# Mutating an antibody Fv against the protease Prp

The target was the ribosomal processing cysteine protease Prp from Heliobacteriaceae, possibly one domain of it: MVKVTVYVDERQRILGFQALGHAGAAPRGQDVVCAGVSALTLSAVNGLEHFLGAEATEVSAPKPGNLSCLLRDPLAPEAAQTAQIILETMVLGLQQIAEVYPPFLHVEKRRCVPC

The starting antibody Fv was: VH: QVQLPESGPRLVKPSETLSLTCSVSGEPVDSPDSRWTWIRQHPGKGLEWIGNILLPDLKRYSPSLKTRLTISIDTSKNQFYLRLNSATAADTAVYYCARSTTVKLGPDYYGWIMDVWGQGTTVTVSS VL: DIVMTQSPLSLPVTPGEPASISCRSSQSLVDSDGYTYLDWYLQKPGQSPQLLIYLVSNRASGVPDRFSGSGSGTYFTLKISRVEAEDVGVYYCMQSLQQPLTFGQGTKVEIK

Modelled complex:
């Protein structure tokens, strides 16, 4: 089971995420999910870095199948809006995969007040 | 069963750094379902939230303390720490560490409850 | 900061009688997600605090059903239907709607 945890603030804005279990060779069905999760999460990280610069995020990948990306605080208002669009797009894609493949992907939100 | 003993010096001189350790037993301090908190209780008074930390390095500090405050985790020792610089007599209190765990609010949506507390350690800031 | 105000501050009780503690917040504790972020803690003599009630009315694990919480918006009540000797201590409400997390000043429940 791949797990993506999305951390949100009191205004439901995304502070960051952690994706676990999405790497390596996997059984049939789960391999497609792992590839989809990797594509969506890495594209979001790459998009944040491309449009906002590497200083906008704190990214950690200490081992395969463990990726975290946290937005640095504060971001300028325009940068914050761009970050939310990128991250919300990622979450929409992940939720669609979880709908189609329930045994293989779980996406959840955690309220971080305080975080 | 999770236990959270606090340790550190009982007496701190004014202007020095107050440093405390919470040793976590019964679960990993890097558990994705746990949030680690410092709370203090002033003599004969109520409870004050100091701050908390959650891996992957999400942390929040009380605004009144944040300029002097650092909270950190050491996963290899399974501990988390409180450092409070420039101590004053107003920092005299019983200090607790606490664990929060997730509680389901709705479908795929979770909040936190602070369900395990350490026994507390008394710190006096005095000449 | 959200100010939490408890009443009464001292509550002498006779075992077997009901008890009621109120907590008022300086602003609504209802979040945009529709949930209300008010918890209750009990600190028994010589012990650390323990969670009693979360999200207004949910009993924490192991908490007897004689404890109940209610309220909405800015006004909340903890009730003990029949006080037992082990229920003595200081009761605190706490809000987790926004940081900093803030506690009421406490209500000391004691046997008279």
């Amino acid at each position: 089971m791949v797990k993506v945890t999305v951390y949100v603030d009191e205004r439901q804005r995304i502070l960051g995420f952690q994706a676990l279990g999405h790497a390596g060779a996997a059984p049939r069905g789960q391999d497609v999910v792992c590839a989809g999760v990797s594509a969506l999460t890495l594209s979001a990280v790459n998009g944040l870095e491309h449009f906002l610069g590497a200083e906008a995020t704190e990214v950690s990948a200490p081992k395969p199948g463990n990726l975290s990306c946290l937005l640095r605080d504060p971001l300028a208002p325009e940068a914050a809006q761009t970050a939310q669009i990128i991250l919300e797009t990622m979450v929409l894609g992940l939720q669609q995969i979880a709908e189609v493949y329930p045994p293989f992907l779980h996406v959840e939100k955690r309220r971080c007040v305080p975080c | 069963q999770v236990q959270l003993p606090e340790s550190g010096p009982r007496l701190v001189k004014p202007s020095e750094t107050l440093s405390l350790t919470c040793s976590v037993s019964g679960e990993p301090v890097d558990s994705p379902d746990s949030r680690w908190t410092w709370i203090r209780q002033h003599p004969g008074k109520g409870l004050e939230w100091i701050g908390n930390i959650l891996l992957p390095d999400l942390k929040r500090y009380s605004p009144s303390l944040k300029t002097r405050l650092t909270i950190s985790i050491d996963t290899s020792k399974n501990q988390f720490y409180l450092r409070l610089n420039s101590a004053t007599a107003a920092d005299t209190a019983v200090y607790y560490c606490a664990r929060s765990t997730t509680v389901k609010l709705g479908p795929d949506y979770y909040g936190w409850i602070m369900d395990v507390w350490g026994q507390g350690t008394t710190v006096t800031v005095s000449s | 900061d959200i100010v939490m105000t408890q009443s009464p501050l001292s509550l002498p009780v006779t075992p077997g009688e009901p008890a009621s503690i109120s907590c008022r917040s300086s602003q609504s504790l209802v979040d945009s997600d529709g949930y209300t972020y008010l918890d209750w803690y009990l600190q028994k003599p010589g012990q650390s605090p323990q969670l009693l009630i979360y999200l207004v009315s949910n009993r924490a694990s192991g908490v007897p059903d004689r404890f109940s919480g209610s309220g909405s918006g800015t006004y909340f009540t903890l009730k003990i239907s029949r006080v037992e000797a082990e229920d003595v201590g200081v009761y605190y409400c706490m809000q987790s709607l926004q940081q900093p997390l803030t506690f009421g000043q406490g209500t000391k429940v004691e046997i008279k």

The site combined target strands bearing Y7, L70 and E108 to R111 with the tail ending in P114 and C115. Heavy CDR-H3 paired backbone to backbone with target K109 and R111, while CDR-H2 covered target Y7 and L70. Antibody aspartates faced target R110 and R111, and both chains surrounded target P114.

All structures and effects on binding described here were computed by a predictive model, not measured in a laboratory. Each step mutated the template, meaning the best design so far. Antibody residues are marked heavy or light and numbered sequentially along each chain.

## Step 1: heavy R60K

In the heavy R60K variant, binding was predicted to be about as strong as in the template. The CDR-H2 arginine had rested against target P114 and C115, whereas lysine reached only C115. The lost proline contact apparently mattered little, and the template stayed unchanged.

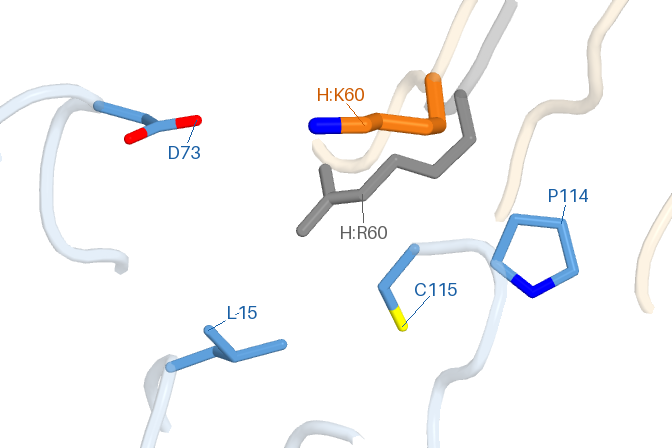
Heavy R60K is shown with the old side chain in gray, the new one in orange, and target L15, P114 and C115 in blue. These views use one predicted model apiece and draw its polar contacts as dashes; a bond that most other predictions lack is treated as absent in the text.

## Step 2: light D31T

The light D31T mutant was classed by the prediction as affinity-reducing. The CDR-L1 aspartate had formed a salt bridge with target R111, while neutral threonine hydrogen-bonded to the backbone of target E10. Light D33 also lost its bridge to that arginine. The new hydrogen bond probably could not replace the charge pairing, and the mutation was dropped.

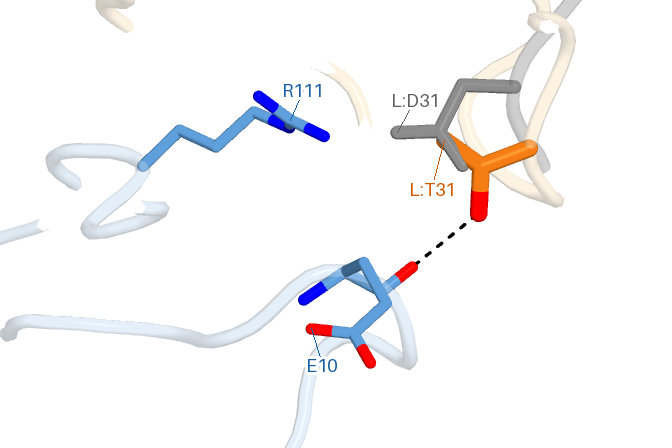
Light D31T is shown with target E10 and R111.

## Step 3: heavy R35L/D108N

Owing to heavy R35L/D108N, the modelled complex strengthened, and this variant became the template. In CDR-H1, heavy R35 had hydrogen-bonded to the backbone of target P114; leucine instead lay against P114 and C115. In CDR-H3, heavy N108 kept the aspartate's packing against target E108 and its backbone pairing with target K109. Elsewhere, heavy P56 gained contact with target Q18, while heavy W49 and L58 lost touch with the tail.

Leucine may have suited the nonpolar side chains of the tail, and asparagine may have eased repulsion from target E108. Because the mutations came together, neither could be credited alone.

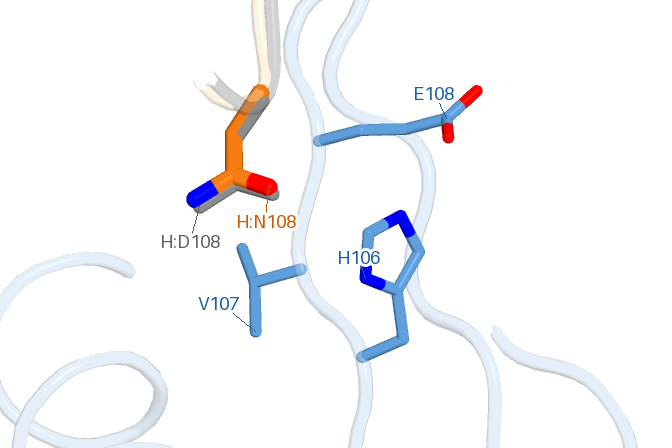
Heavy D108N is shown with target H106, V107 and E108.

## Step 4: heavy L58W/R60I

The heavy L58W/R60I variant roughly kept its predicted affinity. In CDR-H2, tryptophan retained the leucine's contacts with target Y7 and L70 and extended to L15. Isoleucine still touched target C115 but lacked the arginine's hydrogen bond to its backbone. Among other shifts, light Y37 gained a hydrogen bond to target R111, and heavy P56 left target Q18 and S68. Gains and losses may have cancelled, and the pair was not adopted.

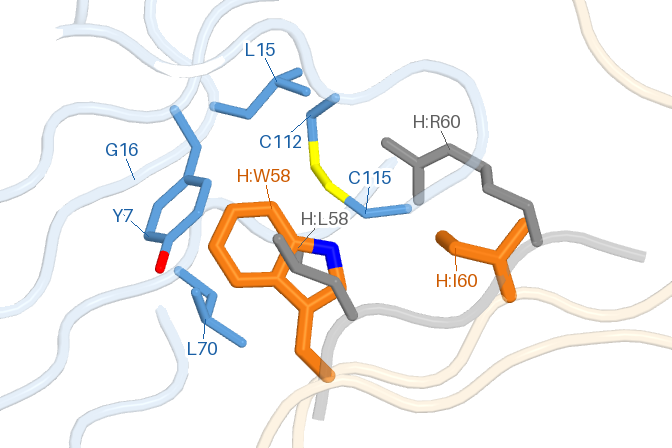
Heavy L58W/R60I is shown with target Y7, L15, L70 and C115.

## Step 5: heavy W112Y

When heavy W112Y was introduced, the predicted complex was tighter. The CDR-H3 tryptophan had leaned on target R110 and hydrogen-bonded to the backbone of target R111. Tyrosine kept the packing, hydrogen-bonded to R110 instead, and also touched target C112. Heavy W49 and R60 regained contact with target P114, and heavy N52 bonded to its backbone, although heavy L35 drew away from target C115.

The smaller ring may have let the tail settle against the heavy chain while offering a hydroxyl to target R110. The mutation joined heavy R35L/D108N in the template.

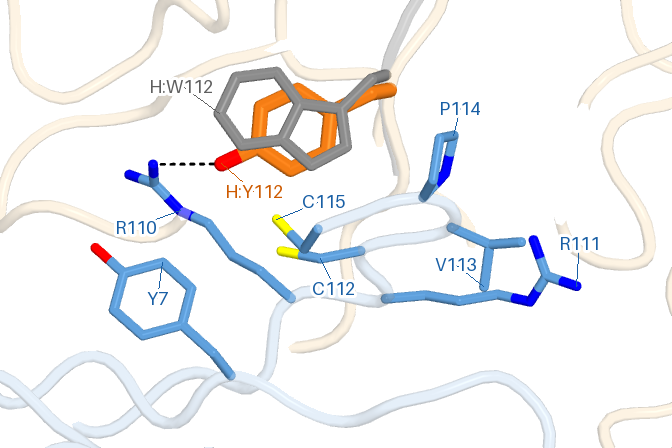
Heavy W112Y is shown with target R110, R111, C112 and P114.

## Step 6: light L97I

The light L97I variant's computed affinity seemed about the same as the template's. Leucine and isoleucine at this CDR-L3 position both hydrogen-bonded to target R111 through their backbone, which probably made the branching of the side chain unimportant. Leucine was retained.

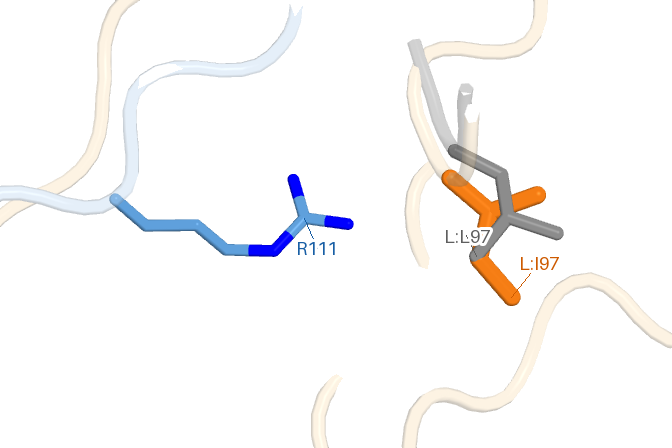
Light L97I is shown with target R111.

## Step 7: heavy N52L/Y110G

In the heavy N52L/Y110G variant, binding was predicted to be far weaker than in the template. Heavy N52 in CDR-H2 had touched target P114 and hydrogen-bonded to its backbone. Heavy Y110 in CDR-H3 had packed against target E108 and paired with the backbone of K109 and R111.

The variant could not be placed reliably on the target, so its contacts were unknown. Leucine's side chain cannot hydrogen-bond, and glycine may have loosened the paired backbone as well as removing the ring. Either or both could have been responsible, and the pair was discarded.

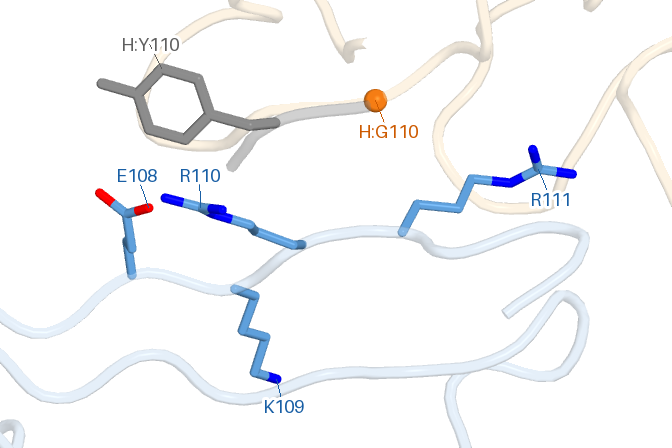
Heavy Y110G is shown laid onto the template's pose, with target E108, K109, R110 and R111.

## Step 8: light S96Y/L97M

The prediction classed light S96Y/L97M as affinity-neutral. Both CDR-L3 positions kept their backbone hydrogen bonds to target R111. Even the bulky tyrosine appeared to be accommodated without benefit, and the template stood.

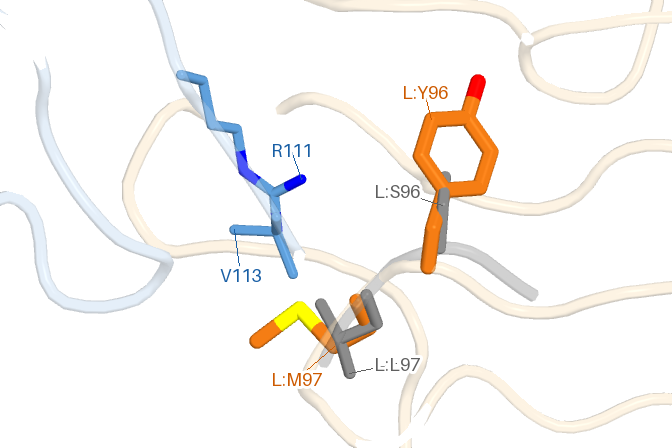
Light S96Y/L97M is shown with target R111 and V113.

## Step 9: heavy T102V/light Q99A

With heavy T102V/light Q99A, the modelled complex stayed about as stable as before. Valine, similar in shape to threonine, preserved the CDR-H3 contact with target R110. In CDR-L3, glutamine had rested on target P114, whereas alanine only grazed E10, V113 and P114. Neither the hydroxyl nor the amide seemed essential, and neither mutation was carried forward.

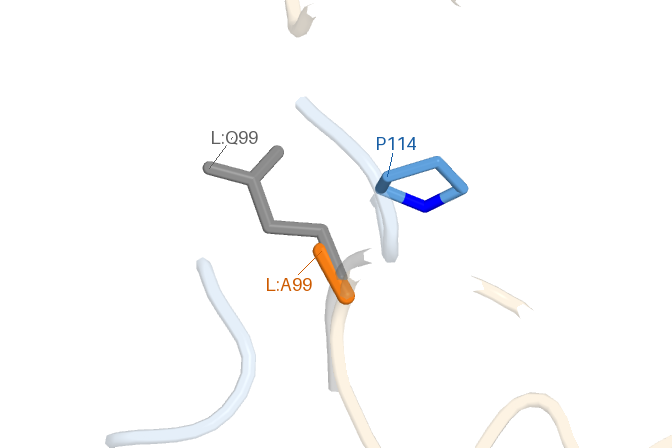
Light Q99A is shown with target P114.

## Step 10: heavy R60K

Made on the updated template, the heavy R60K variant essentially kept its predicted affinity. The arginine by now hydrogen-bonded to the backbone of target C115, besides packing against P114 and C115. Lysine kept only the C115 packing, suggesting that the other contacts added little. Arginine remained in the template.

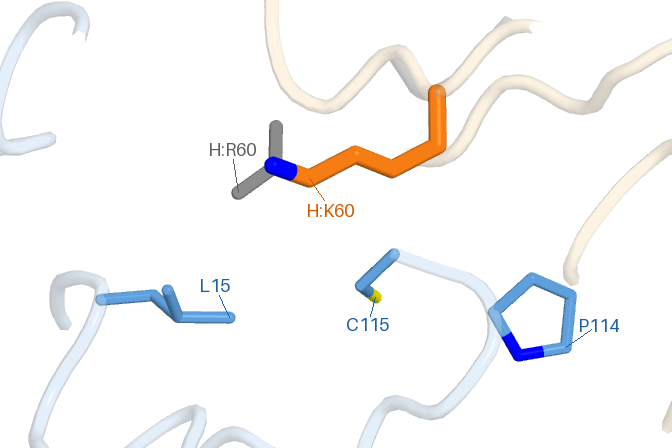
Heavy R60K is shown with target L15, P114 and C115.

## Step 11: heavy L35F/Y112F

When heavy L35F/Y112F was introduced, the computed complex was far weaker. Heavy L35 had only brushed target P114 and C115, while heavy Y112 had hydrogen-bonded to target R110 and packed against R110 and C112. No trustworthy arrangement emerged to show the new contacts. Losing the hydroxyl, crowding the tail with a ring at heavy position 35, or both might explain the result. The pair was rejected.

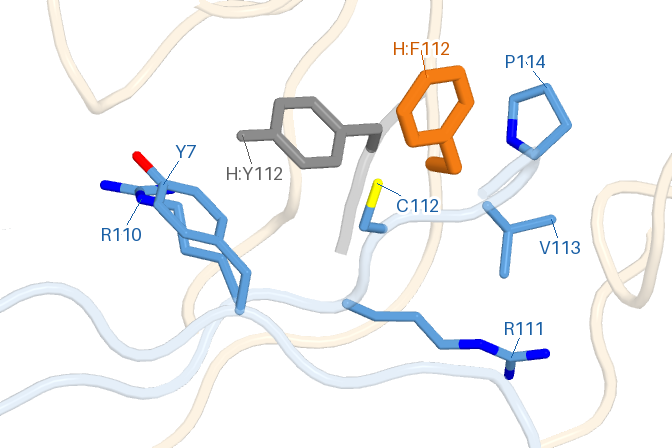
Heavy Y112F is shown with target R110, R111, C112 and P114.

## Step 12: heavy D33M

The heavy D33M variant's predicted affinity came out lower than the template's. The CDR-H1 aspartate had formed a salt bridge with target R110, whereas methionine merely skimmed K3 and R110. Heavy P56 also lost contact with target Y7 and Q18. As in step 2, removing an arginine's acidic partner was the likely cost, and aspartate stayed.

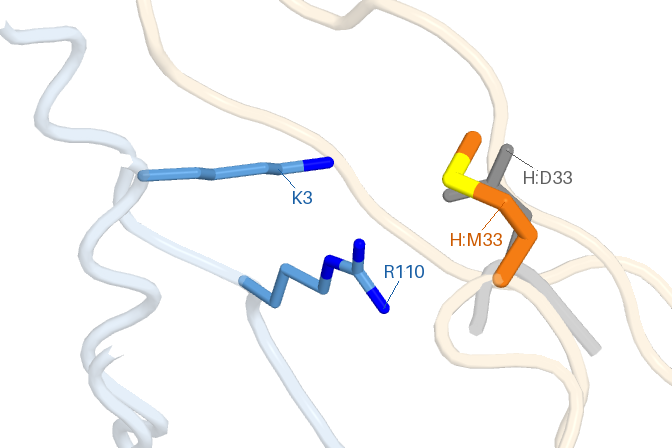
Heavy D33M is shown with target K3 and R110.

## Step 13: light Q98R

In the light Q98R variant, binding was expected to be about as strong as in the template. Glutamine and arginine alike made only glancing contact with target E10 and V113. The added charge in CDR-L3 formed no salt bridge with that glutamate, and the mutation was left out.

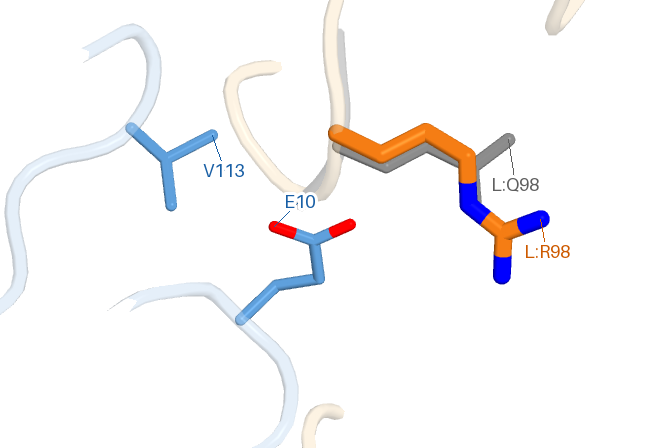
Light Q98R is shown with target E10 and V113.

## Step 14: light S96G

The light S96G mutant was predicted to be affinity-neutral and was not adopted. Glycine preserved the serine's backbone hydrogen bond to target R111, although heavy P56 lost contact with target Y7 and Q18. Together with step 8, this suggested that the position worked through its main chain.

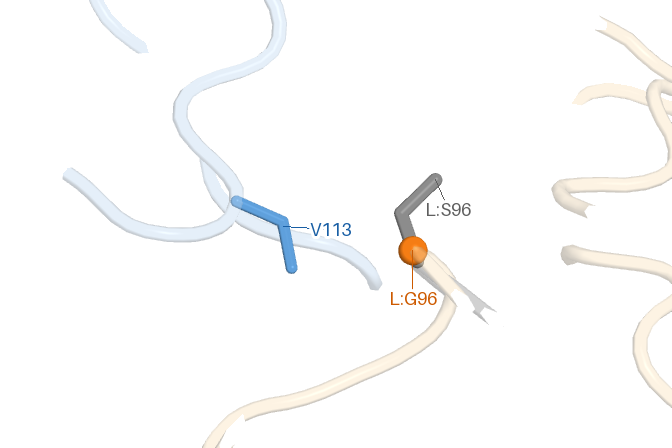
Light S96G is shown with target V113.

## The final design

The best design carried heavy R35L/D108N/W112Y with an unchanged light chain. Its interface was modelled with confidence, and it was predicted to bind more tightly than the starting Fv.

Its sequence was: VH: QVQLPESGPRLVKPSETLSLTCSVSGEPVDSPDSLWTWIRQHPGKGLEWIGNILLPDLKRYSPSLKTRLTISIDTSKNQFYLRLNSATAADTAVYYCARSTTVKLGPNYYGYIMDVWGQGTTVTVSS VL: DIVMTQSPLSLPVTPGEPASISCRSSQSLVDSDGYTYLDWYLQKPGQSPQLLIYLVSNRASGVPDRFSGSGSGTYFTLKISRVEAEDVGVYYCMQSLQQPLTFGQGTKVEIK

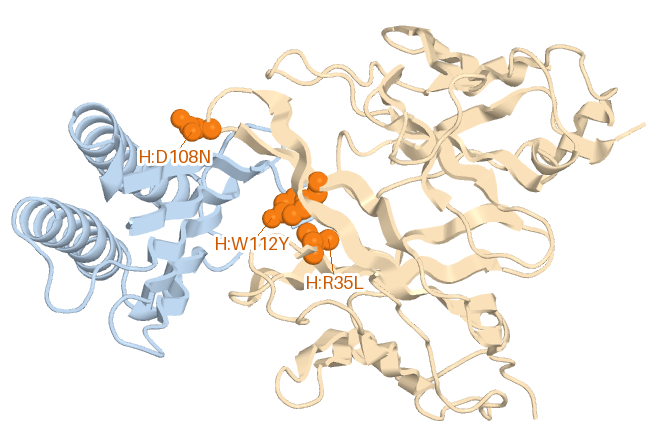
The whole final complex is shown with the target in pale blue, the antibody in pale orange, and the side chains of heavy R35L/D108N/W112Y as orange spheres.

## What this target wanted from a binder

The predictions favored acidic partners for the target's arginines: heavy D33 for R110, and light D31 and D33 for R111. They favored tyrosine over tryptophan at heavy position 112, and nonpolar heavy L35 together with neutral heavy N108. The best model also kept heavy N108 and Y110 paired with the target's strand, heavy N52 bonded to its tail, and nonpolar CDR-H2 side chains over target Y7 and L70.

Light positions 96 to 99 and heavy positions 58, 60 and 102 tolerated the tested replacements without predicted gain. The predictions argued against removing the charge of heavy D33 or light D31, and most strongly against the heavy pairs N52L/Y110G and L35F/Y112F.